# Designing a nanobody against an autophagy-related protein from Amblyomma

The target was an autophagy-related protein from Amblyomma: MSTAEARSFKEQRSLASRKEEVTSIRRRFPSKVPVIVERYAKEKNLPLLDKTKFLVPQELTMSQFVSIVRNRLQISACQSFYLLVDNRSMANLSKTLSDVYAECHDEDGFLYITYASQEMFGV

The starting nanobody, numbered sequentially rather than by an antibody scheme: QVQLVESGGGLVQAEGSLRLSCLVSGDTFSTATLGWYRQAPGKQREFVARILSDGSTYYADSVRGRFTISKDNSKKTLYLQMGSLQPEDTAVYYCRLKNNGHYWGQGTQVTVSS

All structures and binding effects here were predicted by computer, not measured in a lab.

## L52A

Checked in silico, L52A looked like a major downgrade. The binder's L52, in CDR2, had rested against the target's E107, and with alanine there was no reliable model of the complex. A methyl group was probably too short to cover the nonpolar stem of that glutamate.

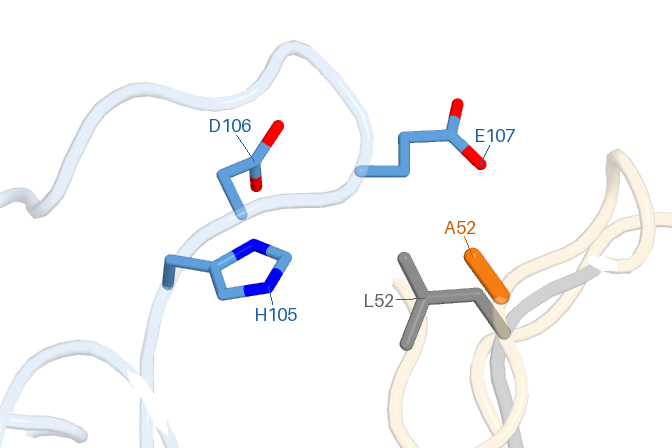
L52A near target H105, D106 and E107, with the old side chain in gray, the new one in orange and target residues in blue. The close-ups each come from a single predicted structure, whose polar contacts are dashed; the text goes by what most predictions agree on, which may be fewer bonds.

## R50E

The replacement R50E brought a large predicted loss of binding. In CDR2, R50 had hydrogen-bonded to the target's backbone at Y101, A102, E103 and H105, and to the H105 side chain, while lying against E103, C104 and H105.

This stretch ends a helix, where exposed carbonyl oxygens welcome a positively charged donor. Glutamate offers the opposite chemistry, which may explain why no convincing complex emerged.

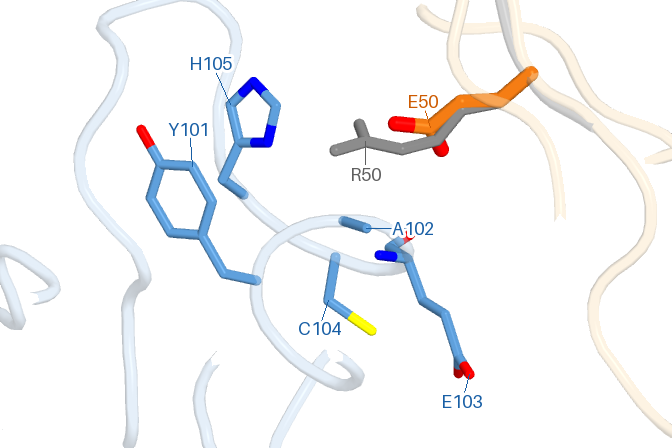
R50E, laid onto the earlier design's pose, beside target Y101 through H105.

## R50K

Swapping in R50K made the binder weaker in the model. Lysine kept the backbone hydrogen bonds to target A102, E103 and H105 and still leaned on H105, but lost arginine's other contacts. The binder's framework Y37 picked up a hydrogen bond and packing with target E103, without making up the difference. Positive charge alone seemed insufficient: arginine's broad, flat tip can serve more partners at once.

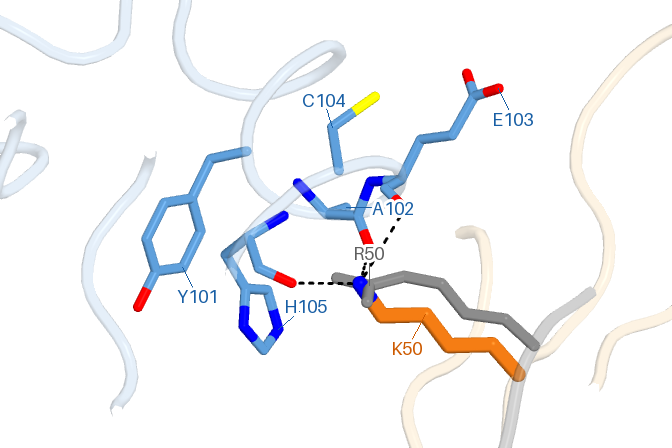
R50K beside target Y101 through H105.

## L52N and Y58K

Computed together, L52N and Y58K looked far worse than the reference, which was still the starting design. The pair removed the leucine against target E107 and a CDR2 tyrosine that had stacked against and hydrogen-bonded to target H105. No dependable pose remained, and either replacement could have been responsible.

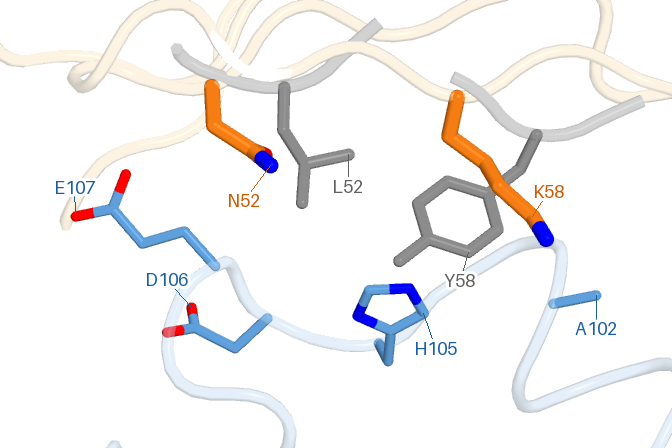
L52N and Y58K near target A102, H105, D106 and E107.

## S53F

With S53F, predicted binding fell sharply. S53, in CDR2, had hydrogen-bonded to target E107 through both its backbone and its hydroxyl. Phenylalanine lacks that hydroxyl and puts a large, greasy ring near a charged group, a likely reason the variant found no clear binding position.

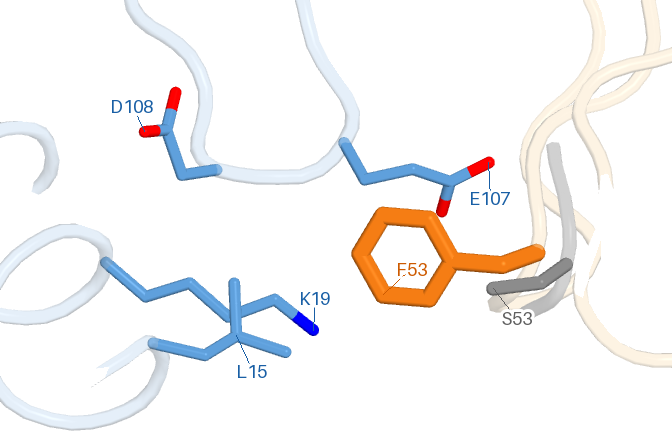
S53F, laid onto the earlier design's pose, near target L15, K19, E107 and D108.

## A32S

Putting in A32S gave a stronger predicted binder, and this variant became the reference. Both alanine and serine at this CDR1 position only grazed target E107, so the contacts did not explain the gain.

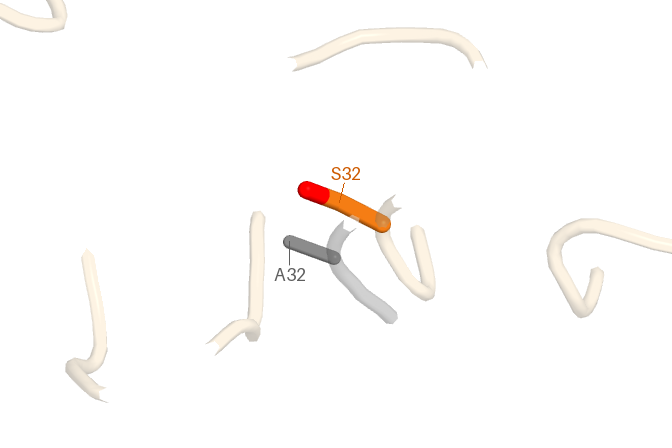
A32S, with no target residue close enough to be drawn.

## D54Y and Y58M

In silico, D54Y with Y58M was a steep step down, leaving no trustworthy pose. D54, in CDR2, had only brushed target E107, whereas Y58 in this reference lay against target A102 and H105 and hydrogen-bonded to H105. Methionine cannot reproduce that ring or its hydroxyl, but the added bulk at 54 might equally have mattered.

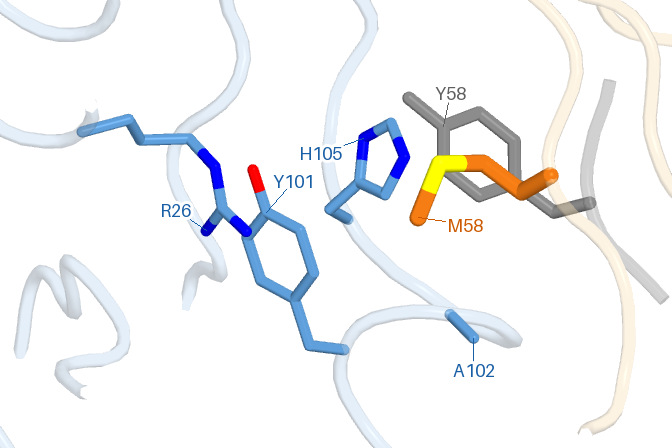
Y58M near target R26, Y101, A102 and H105.

## L52P

The change L52P severely impaired modelled binding, and the complex could not be placed with confidence. Proline gave up leucine's reach toward target E107. It also constrains the backbone, so it may have disturbed the neighboring S53, which held the same glutamate.

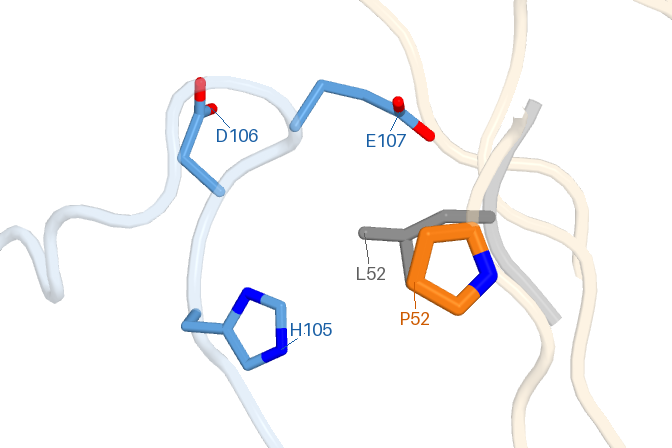
L52P near target H105, D106 and E107.

## T33I and L52H

With T33I and L52H swapped in, the binder came out much weaker in the prediction, with no credible pose. Isoleucine removed the CDR1 hydroxyl that had hydrogen-bonded to target E107, while histidine put a polar ring where leucine had packed. Both altered the grip on the same glutamate, and their effects could not be separated.

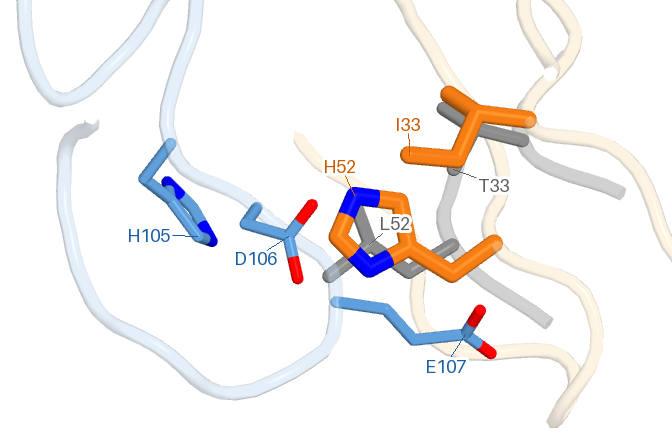
L52H and T33I near target H105, D106 and E107.

## S32Y and Y58S

The computed result for S32Y with Y58S was a wash, so the reference stayed. Y32 made no lasting contact with the target. S58 gave up target H105 but touched A102 and hydrogen-bonded to its backbone. Elsewhere, the binder's T33 lost its bond to target E107, and Y37 gained a hydrogen bond and packing with target E103.

Gains and losses may have cancelled. In this combination, at least, position 58 could do without a ring.

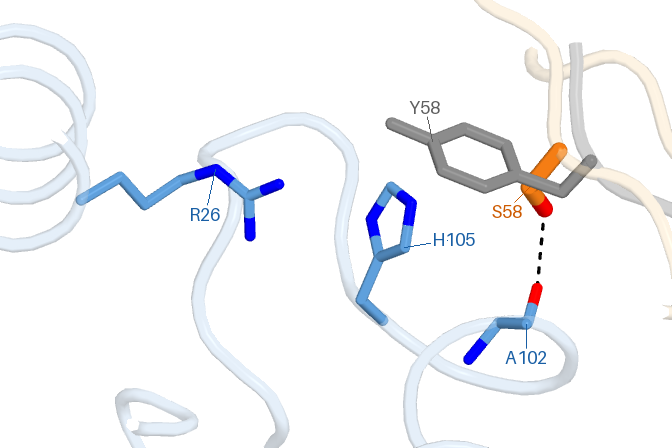
Y58S near target R26, A102 and H105.

## R50G

The replacement R50G caused a large drop in expected binding and left the pose uncertain. Glycine has no side chain to supply arginine's hydrogen bonds or packing along target Y101 through H105. Together with the glutamate and lysine variants, this suggested that the site wanted a long, positive donor.

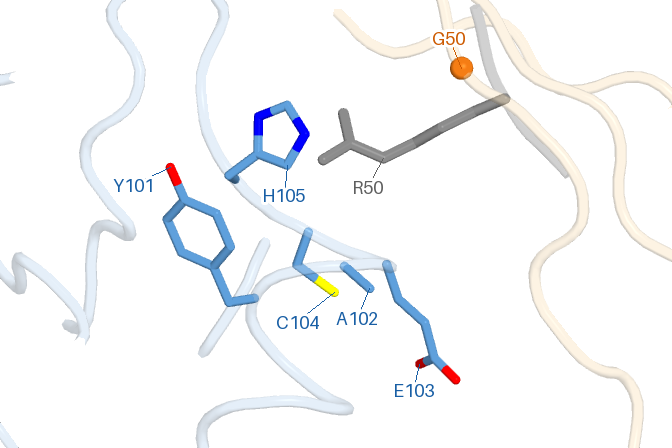
R50G beside target Y101 through H105.

## Y59F

Swapping in Y59F strengthened predicted binding, and it joined A32S in the reference. In CDR2, Y59 had made no consistent target contact, and phenylalanine only just reached target A102. The binder's Y37 now packed against and hydrogen-bonded to target E103.

Losing the hydroxyl may have let the binder settle slightly differently. However, the Y37 contact had also appeared in variants that did not improve, so it was at most a partial explanation.

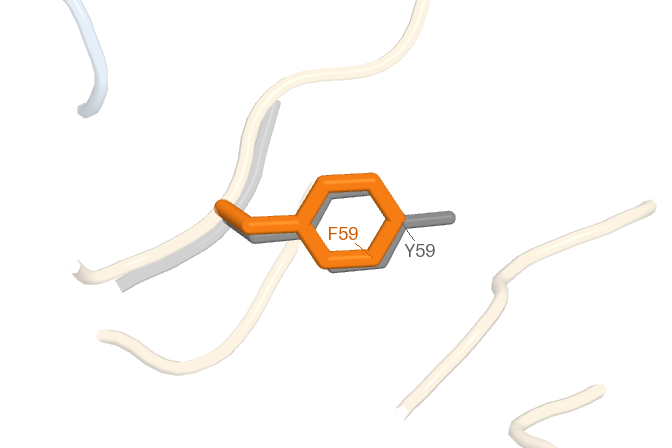
Y59F, with no target residue close enough to be drawn.

## T33R

Checked computationally, T33R looked like a heavy loss. Arginine might seem a natural partner for target E107, but no reliable complex formed. Threonine had made its hydrogen bond at short range, and the much longer side chain probably did not fit that space.

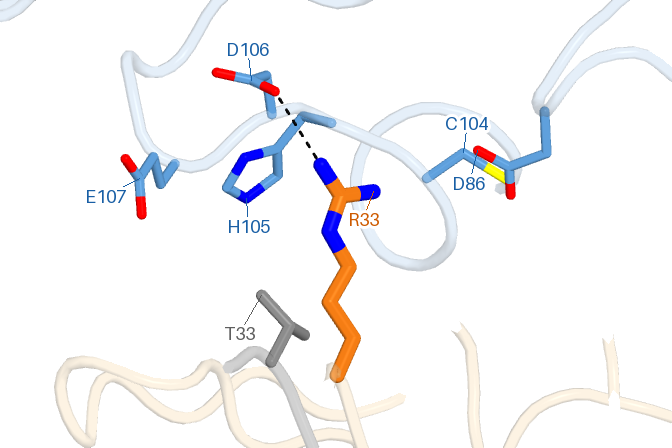
T33R near target D86 and C104 through E107.

## S53E

The binder carrying S53E was predicted to bind less well. Position 53 lost its backbone and side-chain hydrogen bonds to target E107, plausibly because the two glutamates repelled each other. The binder's T33 also let go of E107, and Y58 slipped off target A102. New CDR3 packing, by K98 on target D86 and H102 on target R88, did not compensate.

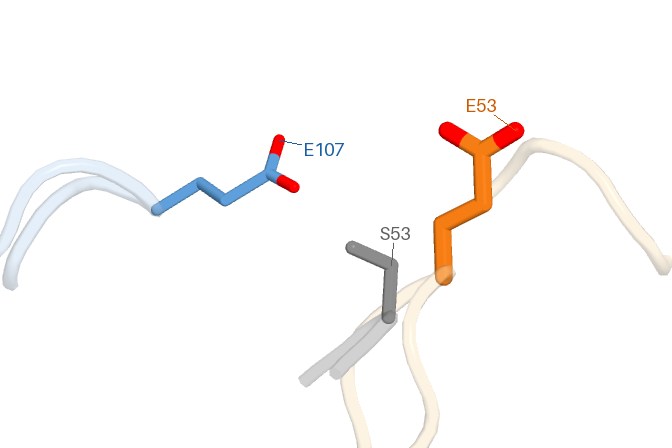
S53E near target E107.

## S53T and Y58W

Adding S53T and Y58W produced a stronger binder in the model, and both were carried into the reference. Threonine preserved serine's hydrogen bonds to target E107 and added packing against it, presumably through its extra methyl. Tryptophan gave up tyrosine's hydrogen bond to target H105, but its wider ring covered Y101 as well as A102 and H105. Both enlarged the contact, though neither was tested alone.

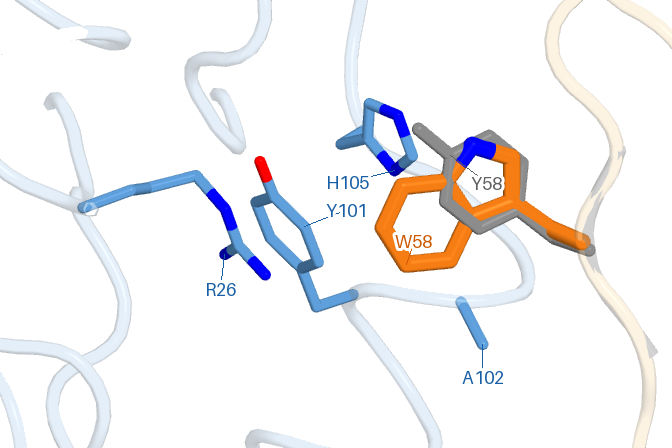
Y58W near target R26, Y101, A102 and H105.

## D54V

In silico, D54V was a downgrade and was not kept. The binder's D54 had sat close to the like-charged target E107, so removing its charge might have been expected to help. Valine made no steady target contact, which left the loss unexplained. Aspartate often stabilizes tight turns and may have supported the shape of CDR2.

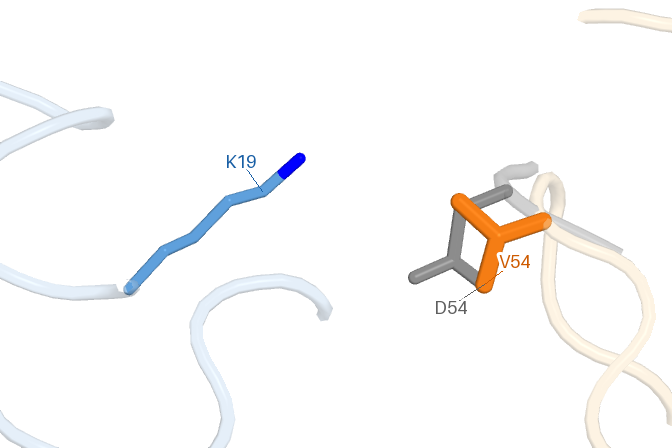
D54V near target K19.

## What this target wants from a binder

The best design combined A32S, S53T, Y58W and Y59F. It had a confidently modelled interface and was predicted to bind far better than the start.

Its sequence: QVQLVESGGGLVQAEGSLRLSCLVSGDTFSTSTLGWYRQAPGKQREFVARILTDGSTWFADSVRGRFTISKDNSKKTLYLQMGSLQPEDTAVYYCRLKNNGHYWGQGTQVTVSS

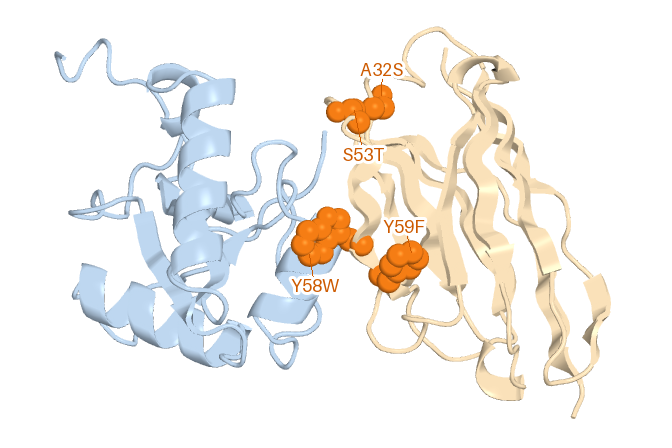
The whole final complex, with the target in pale blue, the binder in pale orange and side chains that differ from the start as orange spheres.

The predictions favored a binder built around the target's Y101 to E107 stretch. Binder position 50 called for arginine to hydrogen-bond to the helix end. Target E107 was best held by small hydroxyl side chains at binder positions 33 and 53, with leucine packing from 52. Tryptophan at 58, introduced alongside T53, covered target Y101, A102 and H105.

Around this core, the binder's framework Y37 and F47 met target E103, while in CDR3, K98 formed a salt bridge with target D86 and H102 lay against target D86 and R88. None of these was varied. The models also preferred S32, F59 and D54 in the binder, for reasons the contacts left unclear.

The predictions argued against replacing the binder's R50 or L52, putting bulky residues at 33 or 53, or placing a negative charge at 50 or 53.